Engineer: The target is a ubiquitin-like domain-containing protein from Plasmodium, possibly just one domain of it, and the site spans helices and loops. The binder is an antibody Fv, numbered sequentially along each chain.

Target sequence: MAHFFKGSISLPMEEDKKNKNIENEEQIKILFHLPNGDIETVYENLSIEVGYLKLKLSKSLQKPYDKFNLLYNNNIMIDPLSIIDIIKAKRESIDIYVNFIE

Starting Fv: VH: QVQLVQSGAEVKKPGSSVKVSCKASGYTFDYDIISWVRQAPGQGLEWMGRIIPLSDITNYAQKFQGRVTITADKSTSTAYMELSSLRSEDTAVYYCARTDTRRLGGYTLDYWGQGTTVTVSS VL: QSVLTQPPSASGTPGQRVTISCSGSSSDIAFFLINWYQQLPGTAPKLLIYDNNKRPRGVPDRFSGSKSGTSASLAISGLQSEDEADYYCAAHVVSLGAQVFGGGIKLTVL

Here is the predicted structure of the unmutated complex.
């Protein structure tokens, strides 16, 4: 069974089956712009908490939860709020920038 | 000075509902979160749910889903918690508490109301 | 299903250092920030420590918090009789969108 070593990464995998939302909830396509220039695409409910997005990303990037921010329109996204609180209106897709902090 | 002032004590019969109010002052109500926490006699703290007044988005603890309704009136800076189908086990002190969302990463309950005693008895 | 577990009681004598523990049952707790609340008899809870180890304005520096992995600790140095209270750890479980409290620990000052 093959496995990956530290420093050799599978990019965060978009698992179509796991990342597809249940059809009876509104979804938004999120393009995460990583600091290295890669883009990770996920689909999430508009009601998802920003903190939960950060937790998922923290695990996939192996980056501590408190060592990065998410940015929308150059503003830091506030962890306790939902996506719809941040973007104010439903959209087909949004761009979220990941900013590492020391 | 942030202040949360709650409505007075209530005595209720099983099967009825109670609605507790929490009037906020000293901060911008719309942007901060109000949570509801209860404490049965001699027991620990139990989180019930929260509301974001800006968007009216709520989250409820699974135990209370279907029985609790949390609302906010931005014009009066007042949050409400309504618990329906009351049972004797719902006898508790009910608290509201604030989270300051302008602080990055904040999930703290930094200011608490004085508590509202709800007694459910036949 | 306690996500956060605390012993039911602890005790100490005036002037001593007491450490109060809080253990997470899920590996996800290692990623969450832990808050501590003090509840004096007959009063509302009060924020004592936030984000694992930060003190809000007005909390004496003899109160300190720490976290390692899924375990968190509240330390009280120079124990005083007015520290006799119930102490709760709490975390926001972001996957649930919900806060959870530990069961609380009654601290007795002898």
């Amino acid at each position: 069974m093959a496995h990956f070593f530290k420093g050799s990464i599978s990019l965060p995998m978009e698992e179509d089956k796991k990342n597809k939302n249940i059809e009876n909830e509104e979804q938004i396509k999120i393009l995460f712009h990583l600091p290295n220039g890669d883009i990770e695409t996920v689909y999430e409910n508009l009601s998802i908490e920003v903190g939960y997005l950060k937790l998922k990303l923290s695990k996939s990037l192996q980056k501590p939860y408190d060592k990065f921010n998410l940015l929308y329109n150059n503003n830091i996204m506030i962890d306790p709020l939902s996506i719809i609180d941040i973007i104010k209106a439903k959209r087909e897709s949004i761009d979220i920038y990941v900013n590492f902090i020391e | 000075q942030v202040q949360l002032v709650q409505s007075g004590a209530e005595v209720k019969k099983p099967g009825s509902s109670v609605k507790v109010s929490c009037k906020a002052s000293g901060y911008t109500f719309d942007y901060d979160i109000i949570s509801w926490v209860r404490q049965a006699p001699g027991q620990g703290l139990e989180w019930m749910g929260r509301i974001i007044p800006l968007s009216d988005i709520t989250n409820y603890a699974q135990k209370f889903q279907g029985r609790v309704t949390i609302t906010a009136d931005k014009s009066t800076s007042t949050a409400y918690m309504e618990l329906s189908s009351l049972r004797s086990e719902d006898t508790a002190v009910y608290y509201c508490a604030r989270t300051d969302t302008r602080r990055l990463g904040g999930y703290t309950l930094d200011y608490w109301g004085q508590g509202t005693t709800v007694t459910v008895s036949s | 299903q306690s996500v956060l577990t605390q012993p039911p009681s602890a005790s100490g004598t005036p002037g001593q250092r007491v450490t109060i523990s809080c253990s997470g049952s899920s590996s996800d707790i290692a990623f969450f920030l832990i808050n501590w609340y003090q509840q004096l008899p007959g009063t509302a809870p009060k924020l004592l420590i936030y984000d694992n180890n930060k003190r809000p304005r007005g909390v004496p520096d003899r109160f300190s918090g720490s976290k390692s992995g899924t375990s968190a600790s509240l330390a009280i140095s120079g124990l005083q009789s007015e520290d006799e209270a119930d102490y709760y750890c709490a975390a926001h479980v972001v996957s649930l969108g919900a806060q959870v409290f530990g069961g609380g620990i009654k601290l007795t000052v002898l």

How do they meet?

Analyst: The structures are modelled, so every effect on binding is a prediction, not a measurement. Heavy-chain Tyr107 and light-chain His92 hydrogen-bond to target Glu49. Heavy-chain Ile33, Arg50, Ile52 and Ser55 cover target Pro80, Leu81 and Asp85, while light-chain Phe31, Phe32 and Val94 gather around target Leu55.

Engineer: What does light-chain Leu33→Tyr do?

Analyst: The modelled interface improves. This CDR-L1 leucine has no steady contact, whereas tyrosine grazes target Tyr65, Asp66 and Asp79. The pose shifts and light-chain Phe32 gains packing on Tyr65, so the benefit may be indirect. This mutant becomes the incumbent, the best design so far and the base for further substitutions.

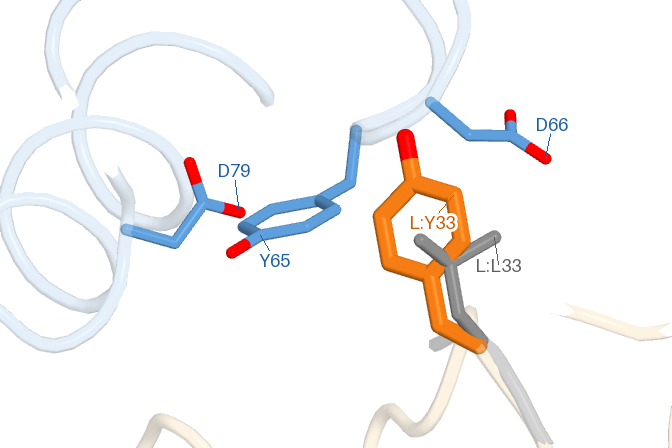
Light-chain Leu33→Tyr, with the old side chain gray, the new one orange, and target Tyr65, Asp66 and Asp79 blue. In every panel, a dashed line is a polar contact in that particular model; the description keeps to bonds found in a majority of the models.

Engineer: And heavy-chain Arg103→Ala with Tyr107→His?

Analyst: Predicted binding is sharply reduced. In the incumbent's CDR-H3, Arg103 only brushes target Ile78, while Tyr107 hydrogen-bonds to target Glu49 and the Asp79 backbone and lies against Pro80. The mutant cannot be placed reliably. Losing tyrosine's reach seems the likelier cause, but the substitutions are not separated.

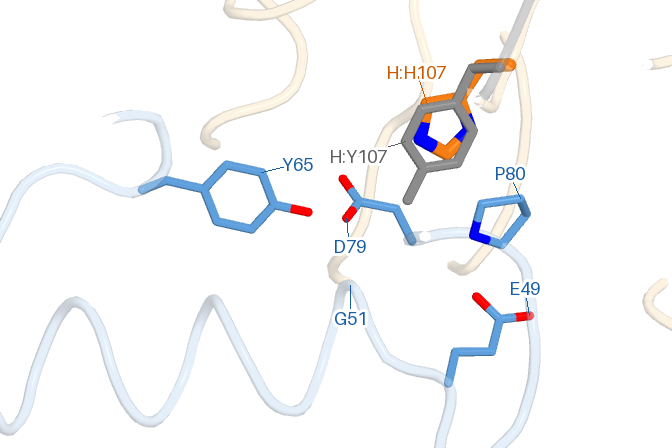
Heavy-chain Tyr107→His near target Glu49, Asp79 and Pro80.

Engineer: What about heavy-chain Leu54→Ala?

Analyst: The predicted effect is positive, and the substitution is kept. The pose adjusts, and this CDR-H2 position trades a faint touch on target Lys88 for one on Asp85. Such marginal contacts do not explain the gain.

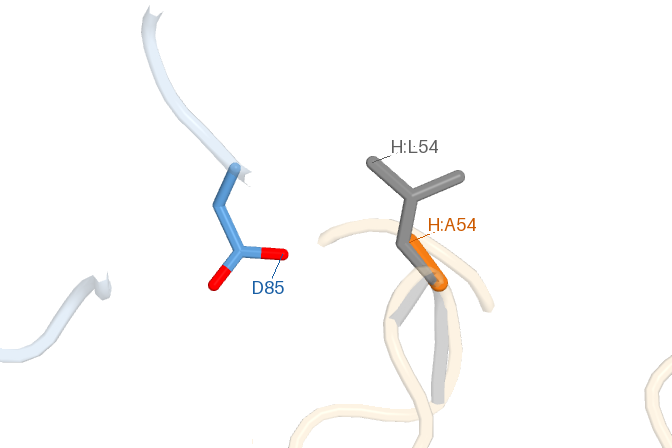
Heavy-chain Leu54→Ala beside target Asp85.

Engineer: Heavy-chain Ile57→Arg?

Analyst: The modelled interface deteriorates badly. Isoleucine rests on target Ser47. Arginine keeps that contact in a shifted pose, adding salt bridges to target Glu15 and Asp85 and a hydrogen bond to Ser82. Those bonds may not repay the cost of desolvating and ordering a long, charged side chain.

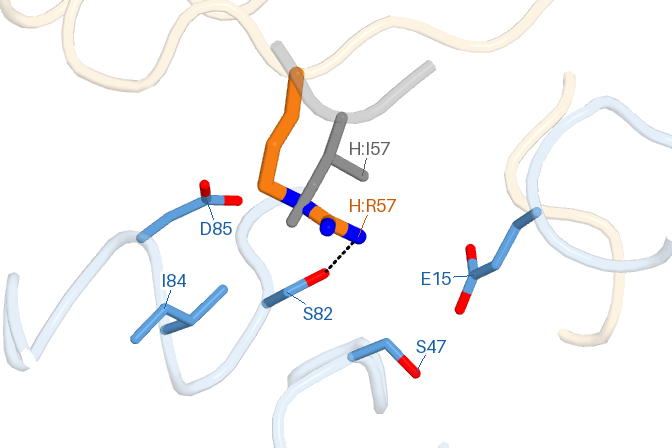
Heavy-chain Ile57→Arg among target Glu15, Ser47, Ser82 and Asp85.

Engineer: How does light-chain Ile29→Lys fare?

Analyst: It is predicted to destabilize the complex greatly. Ile29 has no stable target contact, yet with lysine no dependable pose emerges. Perhaps isoleucine supports CDR-L1 from within, where a charge would fit poorly.

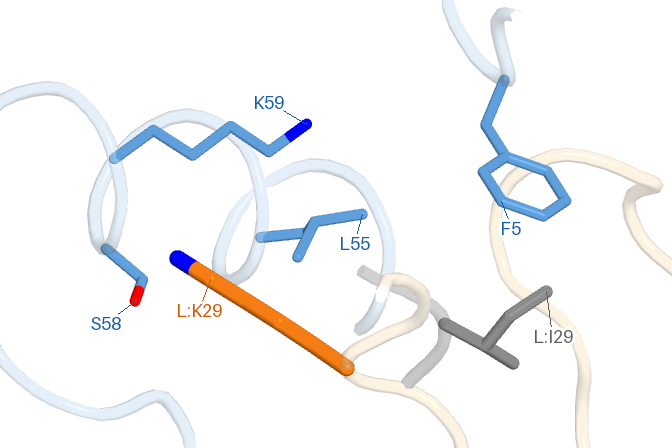
Light-chain Ile29→Lys with target Phe5, Leu55, Ser58 and Lys59.

Engineer: Light-chain Phe31→Ile together with Gly97→Ser?

Analyst: Predicted binding is improved, and both join the incumbent. Phe31 by now has no steady contact, nor does its replacement. In CDR-L3, glycine scarcely reaches target Glu49, but serine hydrogen-bonds to it. As the pose moves, light-chain Ala30 settles on target Leu55 and light-chain Val94 leaves target Tyr52. A hydroxyl suits a carboxylate, though neither substitution can be credited alone.

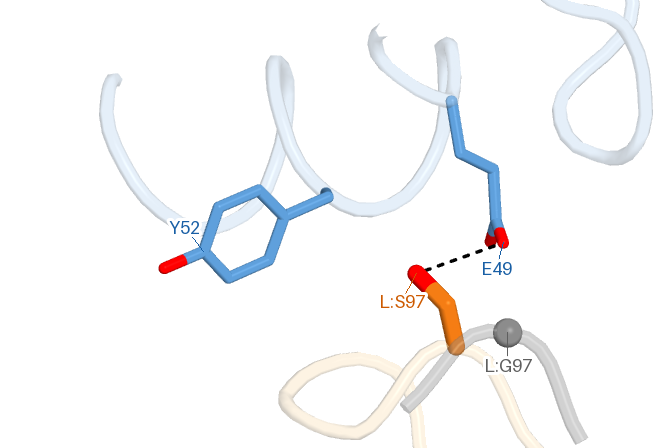
Light-chain Gly97→Ser near target Glu49 and Tyr52.

Engineer: What of heavy-chain Ser55→Glu with Thr58→Asn?

Analyst: The predicted effect is strongly negative. Serine's hydrogen bond to target Asp85 disappears, as does the backbone bond from Thr58 to target Asn21. In a different pose, glutamate lies on target Leu81 and asparagine finds no lasting partner. Repulsion from Asp85 is plausible, but either substitution could contribute.

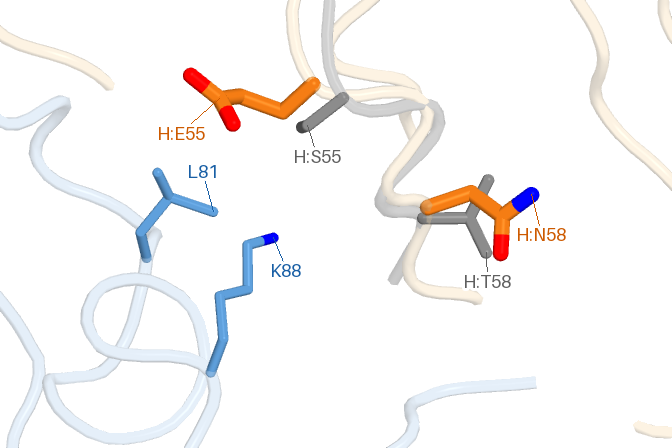
Heavy-chain Ser55→Glu and Thr58→Asn with target Leu81 and Lys88.

Engineer: Heavy-chain Thr101→Ile?

Analyst: Predicted binding is reduced. This CDR-H3 threonine packs against target Leu81. Isoleucine also reaches Pro80, and heavy-chain Ile57 gains contact with target Ile84. The extra packing leaves the loss unexplained, although threonine's size or polarity may matter.

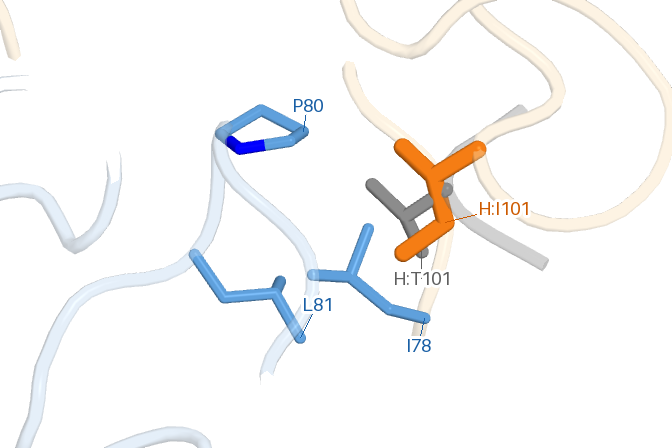
Heavy-chain Thr101→Ile beside target Ile78, Pro80 and Leu81.

Engineer: And light-chain Val94→Ala?

Analyst: The modelled interface deteriorates severely. Valine in CDR-L3 spans target Gly51, Leu55 and Tyr65, but alanine retains only Leu55. The pose shifts, and light-chain Ala30 and Phe32 both lose Leu55, suggesting that valine's branches hold a hydrophobic cluster together.

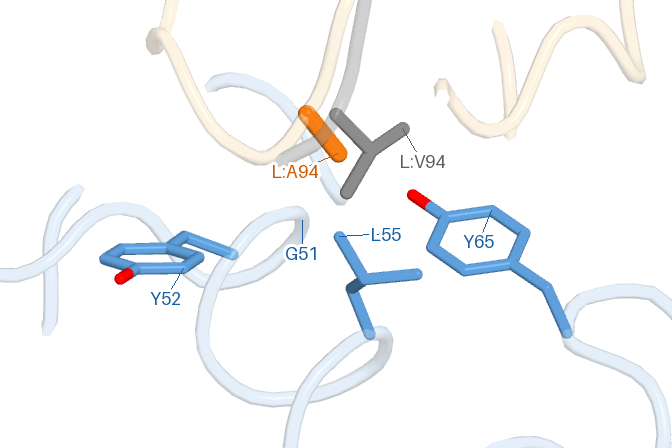
Light-chain Val94→Ala with target Gly51, Tyr52, Leu55 and Tyr65.

Engineer: What happens with heavy-chain Ser55→Lys?

Analyst: Predicted binding is greatly reduced. Lysine could in principle pair with serine's partner, target Asp85, but the mutant has no reliable placement. Its length, or nearby target lysines, may interfere.

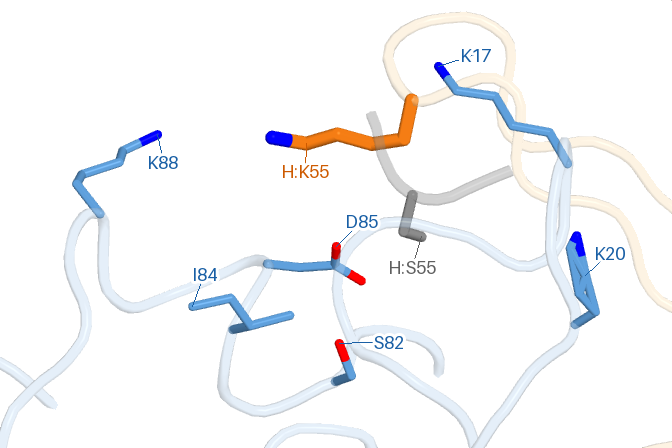
Heavy-chain Ser55→Lys near target Lys17, Lys20, Asp85 and Lys88.

Engineer: And heavy-chain Ser55→Thr?

Analyst: This is predicted to destabilize the complex markedly. Threonine preserves the hydrogen bond to target Asp85 and adds packing on Ile84 and Asp85, but the pose shifts. Together with glutamate and lysine, it suggests that anything larger than serine fits poorly here.

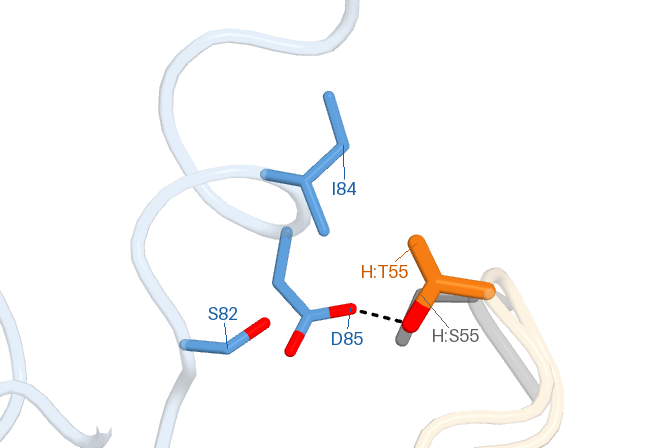
Heavy-chain Ser55→Thr beside target Ser82, Ile84 and Asp85.

Engineer: Light-chain Gln99→Trp?

Analyst: The predicted effect is negative. Neither residue steadily touches the target. Heavy-chain Tyr60 gains contact with target Lys18, but heavy-chain Arg50 loses its bond to the target Pro80 backbone, and heavy-chain Tyr107 and light-chain His92 stop packing against target Glu49. The bulky ring may disturb neighbouring loops.

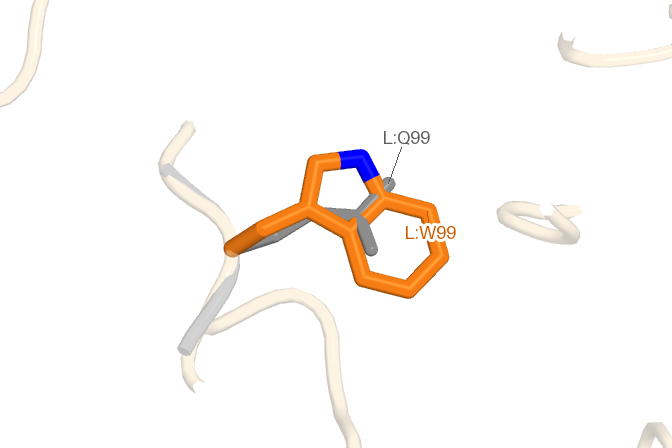
Light-chain Gln99→Trp, with no target residue close enough to draw.

Engineer: How about heavy-chain Ile52→Phe with light-chain Ser97→Ala?

Analyst: Predicted binding is much reduced. Phenylalanine meets target Leu81 and Asp85 as isoleucine does, while alanine loses the hydrogen bond to target Glu49. The pose shifts, removing packing between heavy-chain Ile57 and target Ser47, and between light-chain His92 and Glu49. Added bulk, the missing hydroxyl or both could be responsible.

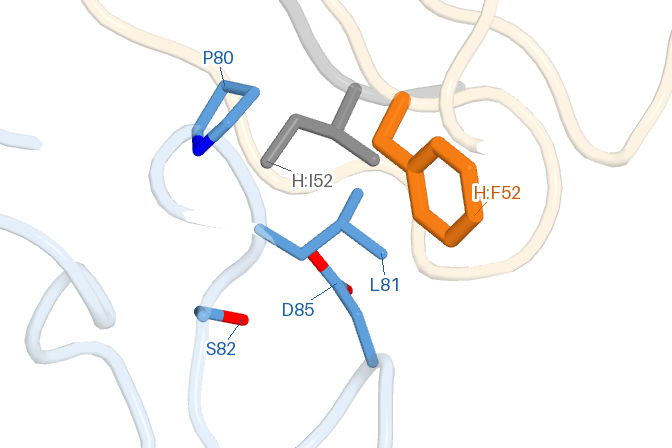
Heavy-chain Ile52→Phe near target Pro80, Leu81, Ser82 and Asp85.

Engineer: Heavy-chain Tyr107→Ala with light-chain Ser95→His?

Analyst: The modelled interface deteriorates sharply. Alanine keeps target Pro80 but gives up tyrosine's bonds and packing with Glu49 and Asp79. Ser95 skims target Tyr52 and Leu55, whereas histidine leans on Leu11. The shifted pose brings new contacts, including a bond from heavy-chain Asn59 to target Glu49, that apparently cannot compensate. Tyrosine loss is again suspect, though not isolated.

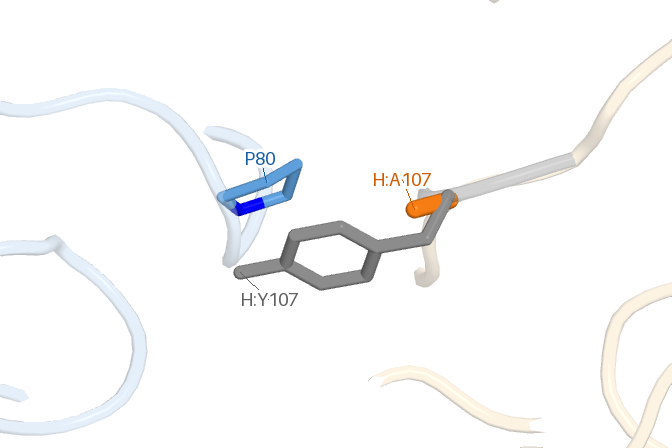
Heavy-chain Tyr107→Ala beside target Pro80.

Engineer: What does heavy-chain Ile57→Thr do?

Analyst: Its predicted effect is large and negative. Packing on target Ser47 gives way to glancing contacts with Ser82, Ile84 and Asp85. Across the interface, light-chain Ala30 and Phe32 lose target Leu55. Since arginine also fares badly, this position seems to prefer a nonpolar side chain.

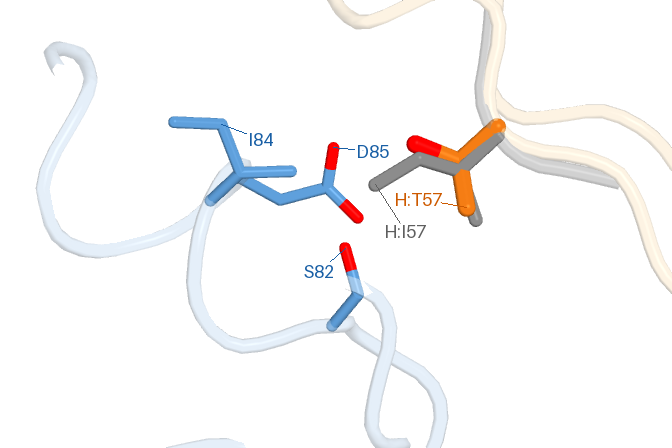
Heavy-chain Ile57→Thr near target Ser82, Ile84 and Asp85.

Engineer: And heavy-chain Thr101→Lys?

Analyst: It is predicted to destabilize the complex severely. Threonine sits against target Leu81, while the lysine mutant yields no trustworthy pose. A long, charged residue probably suits this hydrophobic spot poorly, and the isoleucine result also hints at limited room.

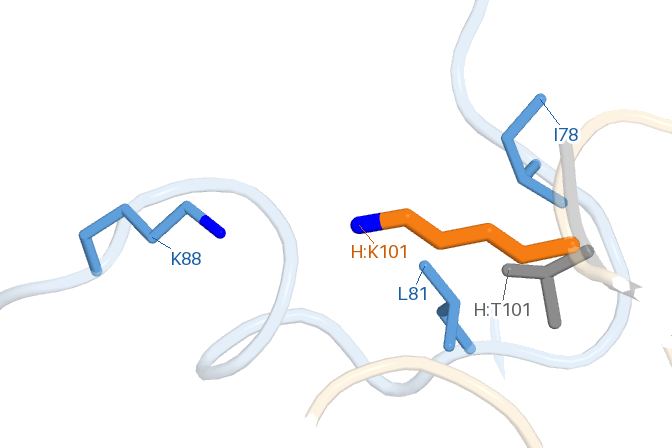
Heavy-chain Thr101→Lys with target Ile78, Leu81 and Lys88.

Engineer: Which design is best overall?

Analyst: The one carrying heavy-chain Leu54→Ala and light-chain Phe31→Ile, Leu33→Tyr and Gly97→Ser. Its predicted binding is greatly improved over the start, and its interface is modelled with confidence.

Final Fv: VH: QVQLVQSGAEVKKPGSSVKVSCKASGYTFDYDIISWVRQAPGQGLEWMGRIIPASDITNYAQKFQGRVTITADKSTSTAYMELSSLRSEDTAVYYCARTDTRRLGGYTLDYWGQGTTVTVSS VL: QSVLTQPPSASGTPGQRVTISCSGSSSDIAIFYINWYQQLPGTAPKLLIYDNNKRPRGVPDRFSGSKSGTSASLAISGLQSEDEADYYCAAHVVSLSAQVFGGGIKLTVL

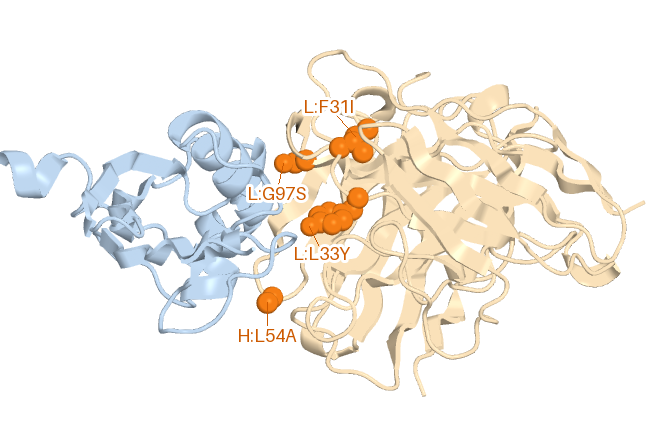
The whole final complex, with the target pale blue, the binder pale orange and the changed side chains as orange spheres.

Engineer: So what does this target want from a binder?

Analyst: The predictions favor polar partners around target Glu49: heavy-chain Arg50 for a salt bridge, and heavy-chain Tyr107 with light-chain His92 and Ser97 for hydrogen bonds. The target's Leu55 and Tyr65 patch suits hydrophobic packing from light-chain Ala30, Phe32 and Val94.

Along target Pro80, Leu81 and Asp85, they favor aliphatic heavy-chain Ile33 and Ile52, with small hydroxyl residues at heavy-chain Thr101 and Ser55. Heavy-chain Tyr31 covers target Asp85 and Lys88, and nonpolar heavy-chain Ile57 rests on target Ser47.

They argue against enlarging heavy-chain Ser55 or Thr101, making heavy-chain Ile57 polar, trimming light-chain Val94 and, probably, replacing heavy-chain Tyr107. Even away from direct contact, they disfavor lysine at light-chain position 29 and tryptophan at 99. Extra contacts alone do not ensure better predicted binding.